Client: Which surface of the target does the binder cover?

Consultant: A largely helical patch on an antibiotic biosynthesis monooxygenase from Tessaracoccus. All structures and binding outcomes here are predictions, with no affinity measurements behind them.

Client: The target sequence is: MITFIRFRNGDELLTELEAVAEYWRTKPGNISVELVRSVDEPSLMALIGRWENIGSYRRALGGQEGKLLLTPVLLHAVDEPTAYLPLGEAEAPLTF

The starting antibody Fv is: VH: EVKLHQSGAELVNPGASVKISCKAPGYTPTNNFIEWVKQRPGHGLEWIGEIDLSNGETNYNEKFKDKATFTADTSSNTAYMQLSSLTSDDSAVYYCAKDLFVYWGQGTTVTVSS VL: DIELTQSPSSMYASLGERVTITCKASQDVDNNLNWFQQKPGKSPKTLIYHAKFLFDGVPSRFSGSGSGQDYSLIISSLEFEDMGIYYCLQESPSSATFGGGTKLELK

The predicted pose of the binder on its target:
């Protein structure tokens, strides 16, 4: 599954966004995380993640280790849907 | 807009228990901790503890570990706090909060009758 | 546990005045310190998180500074709507502590 999280003025958060990306790359079920910039709006940044399933992404949001690292950064995220399934795939029920 | 919705006001007898609910909106891209806070007139804000809705992990302020019990229903995205053995010192407004206290519920007033 | 000492506990200030509220932690909190405003009968509202970051929709006259054990909330030019009670909060991975609060009143 794919995550796509946008940050307005994300160029002001580059170090923090890189830290989030590196943290998520260590999490079980992460396939990749890329930090990217819009060509049309240079301050608009995004984290693009690929995950084995939605459960692996949900678990990577939780836990005490990530609480203080993730939340201050993710509070800058645009308030919109961020998690996507590739077309043609059925979502398995979430398990924790 | 993220809004946390708490259950209504409670008037209870000393020695009773009360259970307060806090419903988070659907999915958000942030962490899954729900924080609980007590506010008495003249005493400011006190952190009671927290529950991680993703795995049920709890952390309690030592002062409240024998007073408060946290549970959750992940299917409804709802956290609960039970307060036991109520005394007049437990009369307060109780808040839930999320995302490092950025989002707050409206508060639940608990009044312990004398 | 970490203790937060807020100063002053209350103050009077005039419109347009620069206001500074301080929060001293009993140990280094590594900028994991937030500032809130609370008006009577309302839930607290976030002003500043992680010591210095202004939350969305908060006026730019608010700012946060400090590091280690010593933190400040600054209102560059006081407005009437800024009256209320201000709290600092420290967060650790498994606990949190609020300051005692600072009541800000119009002179």
């Amino acid at each position: 599954m794919i995550t796509f999280i946008r940050f307005r003025n994300g160029d002001e958060l580059l170090t923090e966004l890189e830290a989030v990306a590196e943290y998520w790359r260590t999490k079980p079920g992460n396939i990749s995380v890329e930090l990217v910039r819009s060509v049309d709006e240079p301050s608009l940044m995004a984290l693009i993640g690929r995950w084995e399933n939605i459960g692996s992404y949900r678990r990577a949001l939780g836990g005490q280790e990530g609480k203080l690292l993730l939340t201050p950064v993710l509070l800058h995220a645009v308030d919109e849907p961020t998690a996507y399934l590739p077309l043609g795939e059925a979502e398995a029920p979430l398990t924790f | 807009e993220v809004k946390l919705h708490q259950s209504g006001a409670e008037l209870v007898n000393p020695g009773a228990s009360v259970k307060i609910s806090c419903k988070a909106p659907g999915y958000t891209p942030t962490n899954n901790f729900i924080e609980w806070v007590k506010q008495r007139p003249g005493h400011g804000l006190e952190w009671i503890g927290e529950i991680d809705l993703s795995n049920g992990e709890t952390n309690y302020n030592e002062k409240f570990k024998d007073k408060a019990t946290f549970t959750a229903d992940t299917s409804s995205n709802t956290a609960y706090m039970q307060l036991s053995s109520l005394t007049s010192d437990d009369s307060a407004v109780y808040y839930c909060a999320k995302d490092l206290f950025v989002y707050w519920g409206q508060g639940t007033t608990v009044t312990v009758s004398s | 546990d970490i203790e937060l000492t807020q100063s002053p506990s209350s103050m009077y200030a005039s419109l347009g005045e620069r206001v500074t509220i301080t929060c001293k932690a009993s140990q280094d909190v590594d900028n994991n310190l937030n500032w809130f405003q609370q008006k009577p009968g309302k839930s607290p509202k976030t002003l500043i998180y992680h010591a210095k970051f202004l939350f969305d929709g908060v006026p730019s006259r608010f700012s946060g500074s400090g590091s280690g054990q010593d933190y400040s909330l600054i209102i560059s030019s006081l407005e009437f709507e800024d009256m209320g009670i201000y709290y600092c909060l420290q967060e650790s991975p498994s606990s949190a502590t609020f300051g005692g609060g600072t009541k800000l009143e119009l002179k």

How do they meet?

Consultant: Numbering runs sequentially along each chain. Binder residues are marked heavy or light, and the others are the target's. Heavy Glu35 and Glu50 form salt bridges with Lys67, heavy Leu100 lies against Lys67, Leu68, Thr71 and Pro72, and light Tyr49 hydrogen-bonds to His76. Each variant is compared with the best design so far, the reference.

Client: Is the binder weaker or stronger with heavy F33M?

Consultant: Neither, by prediction. In CDR-H1, methionine keeps the ring's contacts with Gly63 and Lys67 but loses Gln64. A flexible hydrophobic chain seems an adequate substitute, though the reference stays.

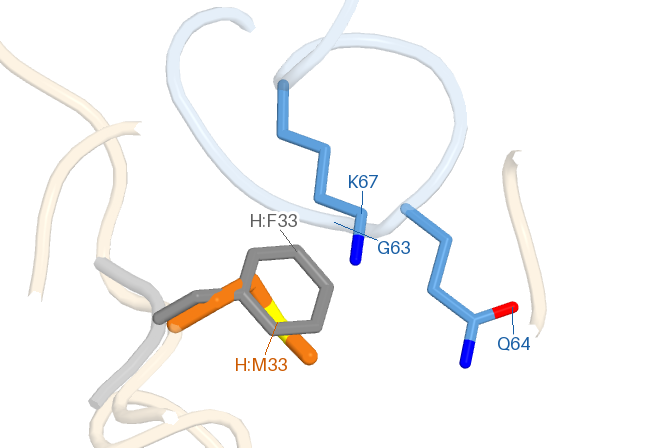
Heavy F33M near Gly63, Gln64 and Lys67, with the old side chain gray, the new one orange and target residues blue. Throughout, dashed lines are the polar contacts of just the one model drawn; the discussion ignores those that don't recur across predictions.

Client: Will the target be bound less tightly after heavy P29S + N31D + I34M and light E91L?

Consultant: No, about equally tightly in the model, so none is kept. Heavy Asp31 preserves asparagine's hydrogen bond to Thr71, and the other positions have little or no target contact before or after.

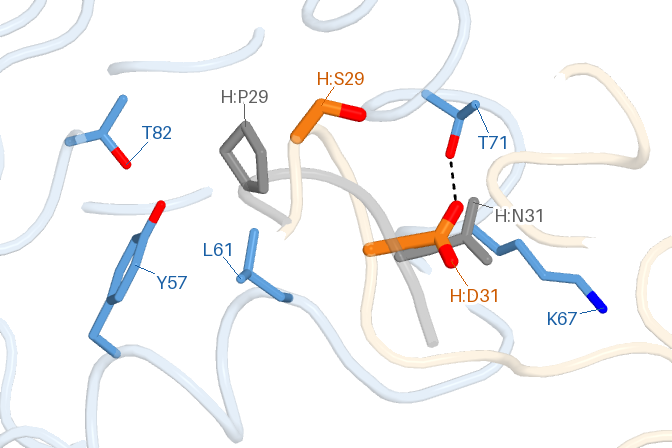
Heavy N31D and P29S with Tyr57, Leu61, Lys67 and Thr71.

Client: How would heavy N59D + L100F and light S92D + P93V change engagement?

Consultant: They are predicted to weaken it. The swaps alter a hydrogen-bond partner of Gln64, the central heavy Leu100 and the CDR-L3 residues beside Leu68. The variant has no reliable placement, so the cause is unclear.

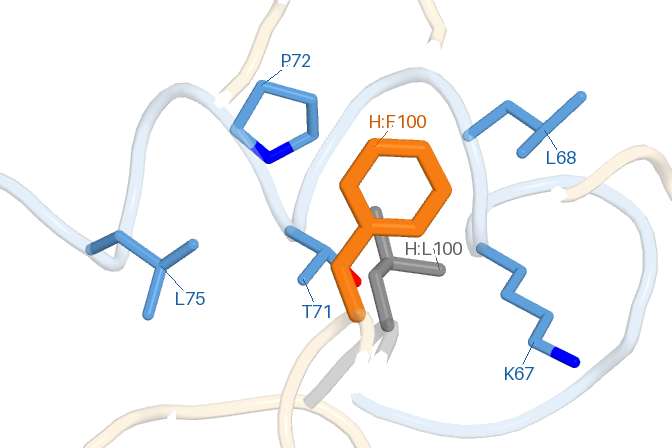
Heavy L100F among Lys67, Leu68, Thr71 and Pro72.

Client: Heavy S54Y and light S92R would impair recognition. True?

Consultant: Not true; predicted recognition stays about steady. The larger heavy Tyr54 reaches from CDR-H2 to Arg58 and Arg59, while light Arg92 only grazes Gln64 and Leu68. Heavy Leu100 loses Leu68, so gains and losses may cancel. The reference stands.

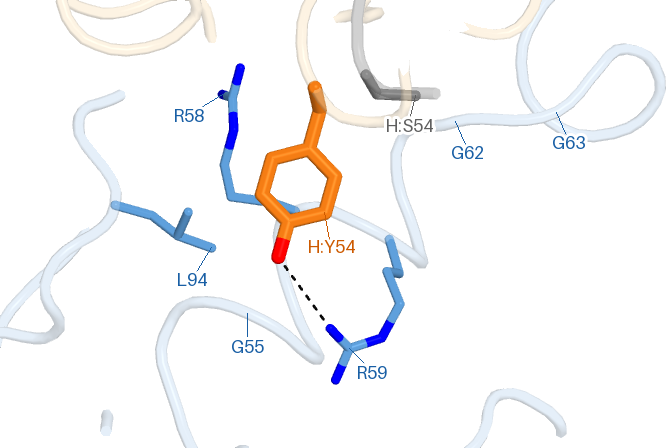
Heavy S54Y with Arg58, Arg59, Gly62 and Gly63.

Client: What is light E91Y + S94N likely to do to binding?

Consultant: Likely enhance it, and this becomes the reference. In CDR-L3, light Tyr91 rests against Leu68, which glutamate hardly reached; an aromatic ring plausibly suits leucine better than a charge does. Light Asn94 turns a faint contact with Gln64 into backbone and side-chain hydrogen bonds. Either swap could be responsible.

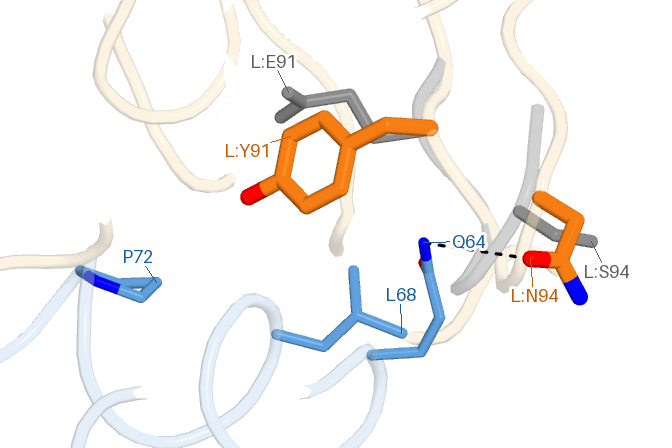
Light E91Y and S94N with Gln64, Leu68 and Pro72.

Client: Weaker or stronger with heavy Y27F + D52T + V102I and light Y49L?

Consultant: Much weaker, the model says, with no dependable arrangement of the complex. Heavy Tyr27 and Asp52 were marginal contacts, and heavy Val102 met Leu75. Light Tyr49, in the framework, covered Pro72, Leu75 and His76. Leucine cannot reproduce its hydrogen bond to His76, which makes that swap a suspect.

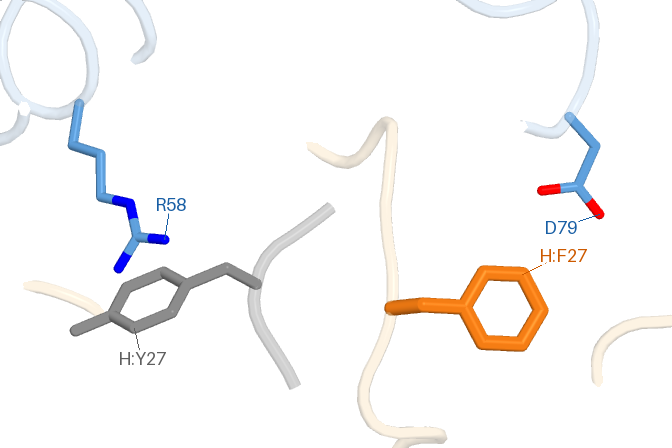
Heavy Y27F near Arg58 and Asp79, with the variant laid onto the earlier design's pose.

Client: Will the target be held less tightly after heavy T28D?

Consultant: Yes, less tightly, as modelled. Threonine only brushed Leu61, and aspartate makes no lasting contact. Farther away, heavy Glu35 loses its salt bridge to Lys67 and light Asn94 loses its backbone bond to Gln64. The effect may be indirect, as local contacts hardly explain it.

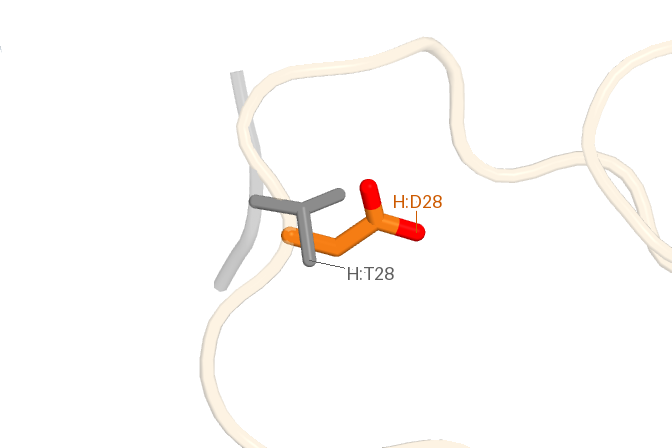
Heavy T28D, with no target residue close enough to be drawn.

Client: How would heavy T30I + N31R change engagement?

Consultant: Computed engagement weakens. Heavy Ile30 still meets Leu74, and heavy Arg31 keeps the Thr71 bond while adding bonds to the backbone of Leu61 and Gly63. Yet the same salt bridge and backbone bond disappear, and heavy Leu100 leaves Pro72. The long, positive arginine may disturb the region around Lys67.

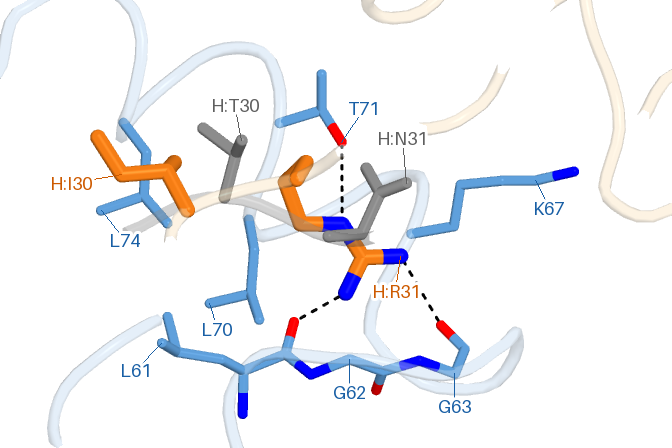
Heavy N31R and T30I with Leu61, Gly63, Lys67, Thr71 and Leu74.

Client: Heavy Y27D + F33R + V102L and light Y49R would impair recognition. True?

Consultant: True, predicted recognition suffers badly, and the binder finds no convincing position. Arginines replace the ring beside Lys67 and the ring against Leu75 and His76. Charge repulsion and lost packing are plausible, but the swaps cannot be separated.

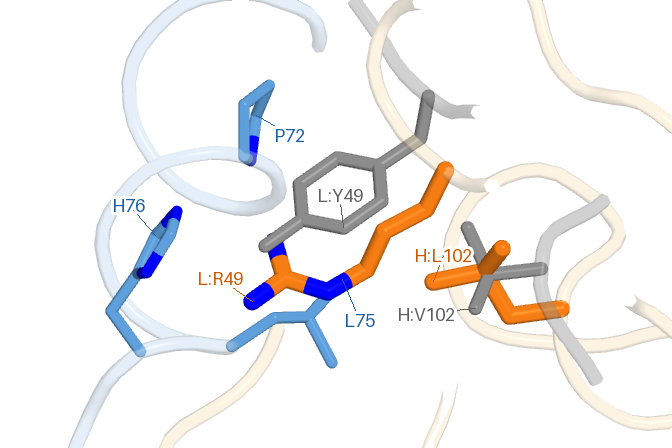
Light Y49R and heavy V102L with Pro72, Leu75 and His76.

Client: What is heavy F33Y likely to do?

Consultant: Likely enhance binding, so it joins the reference. Tyrosine lies against Gly63 and Lys67 just as phenylalanine did. Its hydroxyl may suit these polar surroundings, but no new contact accounts for the gain.

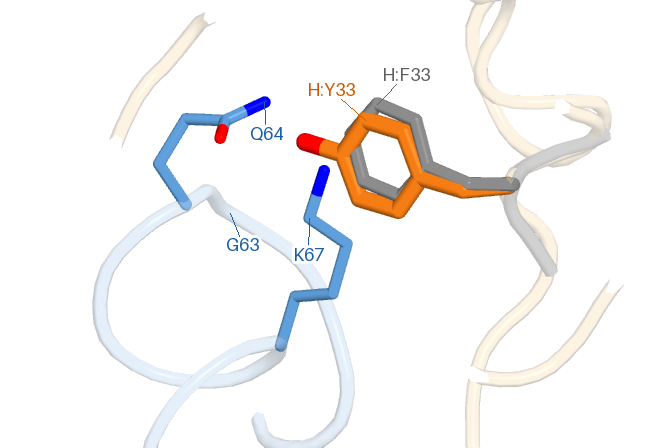
Heavy F33Y with Gly63, Gln64 and Lys67.

Client: Weaker or stronger with heavy L100Y and light F53N?

Consultant: Far weaker in prediction, with no trustworthy binding geometry. Heavy Leu100 fitted against Lys67, Thr71 and Pro72, and light Phe53 against Leu13 and His76. Tyrosine may be too bulky for that CDR-H3 position, although the lost CDR-L2 ring could also matter.

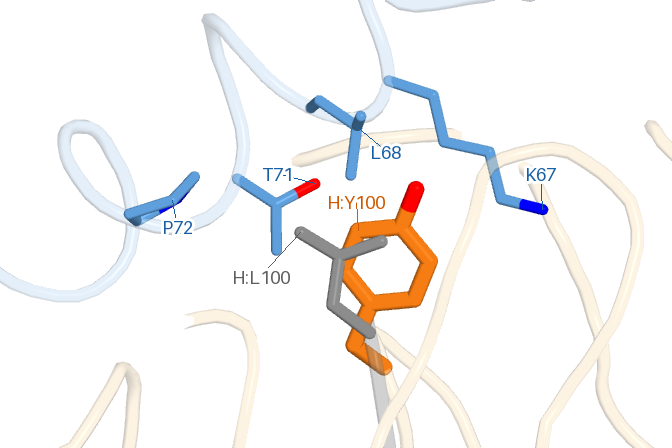
Heavy L100Y with Lys67, Leu68, Thr71 and Pro72.

Client: Will the target be bound less tightly after heavy T30G + N31D + S54V + D99A?

Consultant: No, more tightly by prediction, and all are carried forward. Heavy Asp31 bonds to Thr71 through both backbone and side chain, and lies against Lys67, whose charge it may complement. Heavy Val54 reaches Arg58 and Arg59, where serine made no stable contact. Heavy Gly30 and Ala99 ease away from Leu74, Thr71 and Leu75.

Nearby, heavy Asn32 gains a bond to the Arg58 backbone and heavy Tyr33 one to Gln64, so smaller side chains may let the loops resettle. The heavy Glu35 salt bridge goes here too, suggesting it is dispensable.

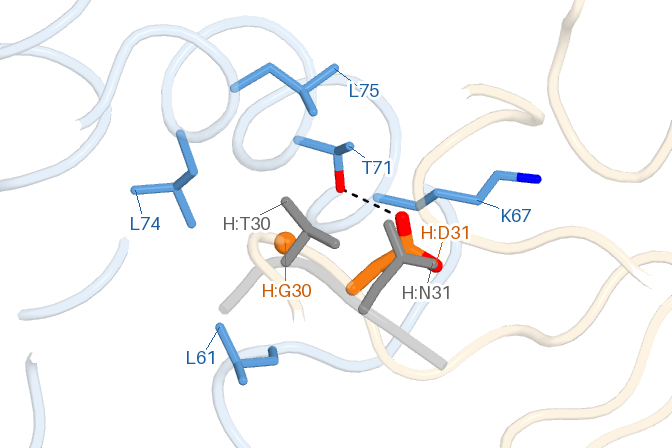
Heavy N31D and T30G with Leu61, Lys67, Thr71 and Leu74.

Client: How would heavy G30S + D31Q + L100I and light F53M change engagement?

Consultant: They weaken it greatly in the model. Heavy Ser30 remains peripheral, heavy Ile100 keeps leucine's partners and adds Leu75, and light Met53 still meets His76. However, heavy Gln31 lacks aspartate's charge and side-chain bond to Thr71, and heavy Asn77 loses its bond to Arg58. Those losses may contribute, but scarcely explain so large a drop.

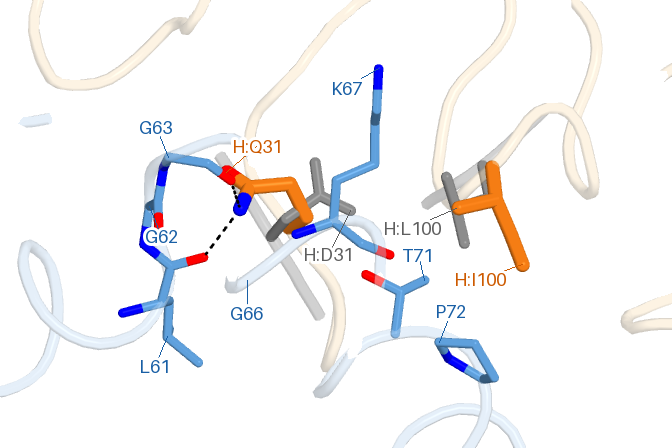
Heavy D31Q and L100I with Leu61, Lys67, Thr71 and Pro72.

Client: Heavy D31N and light Y49V would impair recognition. True?

Consultant: True, and the predicted loss is large. Heavy Asn31 keeps all of aspartate's contacts, whereas light Val49 retains Leu75 but loses both packing and hydrogen bonding with His76. That points toward the missing tyrosine, without excluding the lost charge.

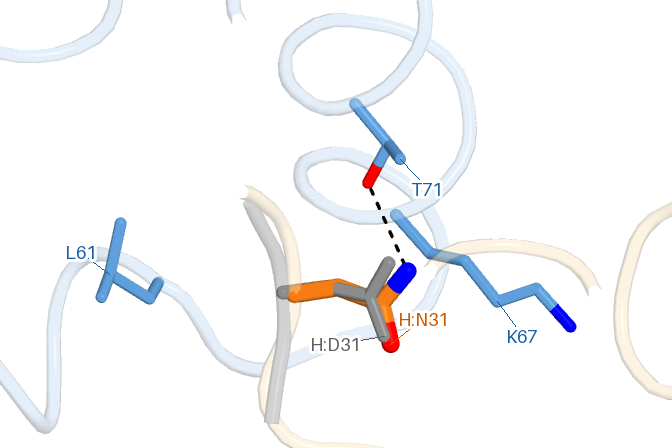
Heavy D31N with Leu61, Lys67 and Thr71.

Client: What is light F53S + N94S likely to do?

Consultant: Likely enhance binding, making this the reference. Light Ser53 trades ring packing for a hydrogen bond to His76, which may favor a small polar partner. Light Ser94 keeps the backbone bond to Gln64, so asparagine's side chain appears unnecessary. Heavy Asn32 also gains a backbone bond with Leu61.

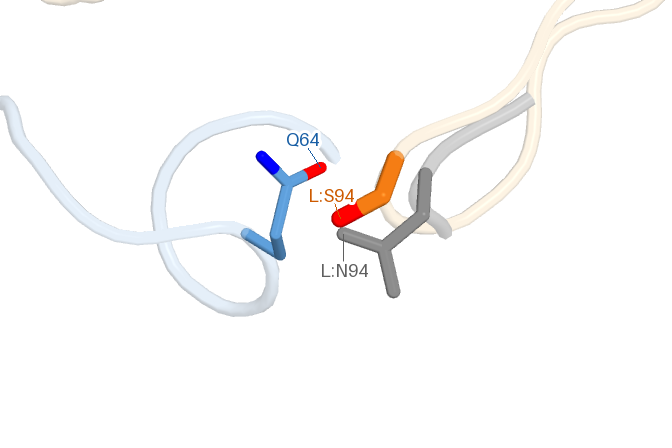
Light N94S beside Gln64.

Client: Weaker or stronger with heavy G30L + Y33F + E35R + Y103M?

Consultant: Much weaker, as computed. Heavy Leu30 gains Leu74 and Leu75, but heavy Phe33 cannot hydrogen-bond to Gln64, heavy Met103 loses tyrosine's contact with Leu75, and heavy Arg35 puts a positive charge near Lys67. Bonds to Leu61 and His76 also vanish. Several of these changes may add up.

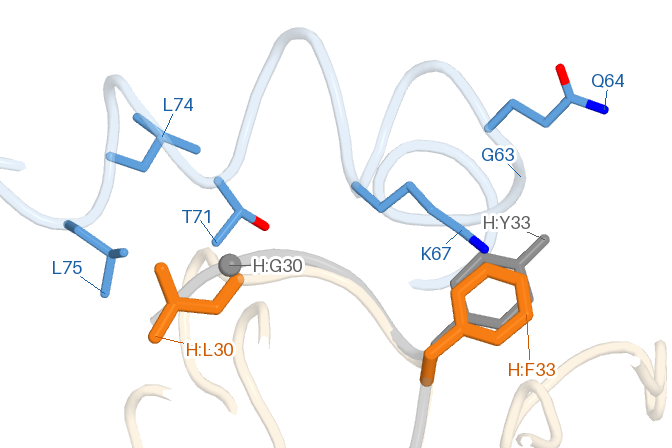
Heavy Y33F and G30L with Gln64, Lys67, Leu74 and Leu75.

Client: Which design comes out best?

Consultant: The one carrying heavy T30G + N31D + F33Y + S54V + D99A and light F53S + E91Y, with light position 94 back at serine. It is predicted to bind far better than the start, with a confidently modelled interface.

Its sequence is: VH: EVKLHQSGAELVNPGASVKISCKAPGYTPGDNYIEWVKQRPGHGLEWIGEIDLVNGETNYNEKFKDKATFTADTSSNTAYMQLSSLTSDDSAVYYCAKALFVYWGQGTTVTVSS VL: DIELTQSPSSMYASLGERVTITCKASQDVDNNLNWFQQKPGKSPKTLIYHAKSLFDGVPSRFSGSGSGQDYSLIISSLEFEDMGIYYCLQYSPSSATFGGGTKLELK

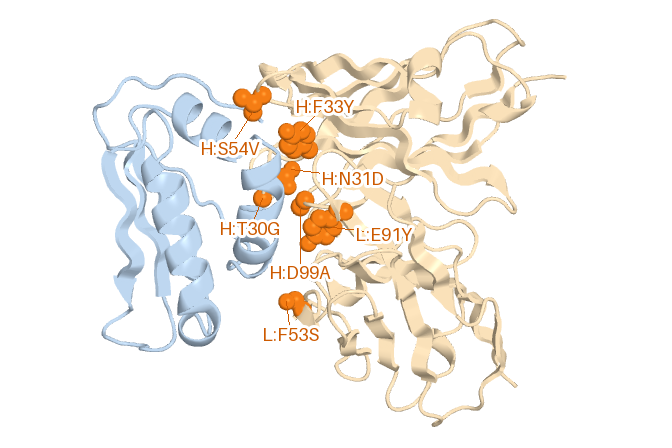
The final complex, with the target pale blue, the binder pale orange and side chains that differ from the start as orange spheres.

Client: What does this target want from a binder?

Consultant: The predictions favor acidic and polar partners around Gln64, Lys67 and Thr71: heavy Asp31, Glu50 and Tyr33, plus the light Ser94 backbone. They favor hydrophobic cover along the helix, with light Tyr91 and Pro93 on Leu68, heavy Leu100 on Thr71 and Pro72, and heavy Val102 and Tyr103 on Leu75. At one end, His76 takes hydrogen bonds from light Tyr49 and Ser53. At the other, Arg58 meets heavy Asn32, Val54 and Asn77.

They argue against aspartate at heavy 28, arginine near Lys67, and replacing heavy Leu100 or light Tyr49. Only the first of these rests on an isolated swap; the others come from combinations that fared poorly.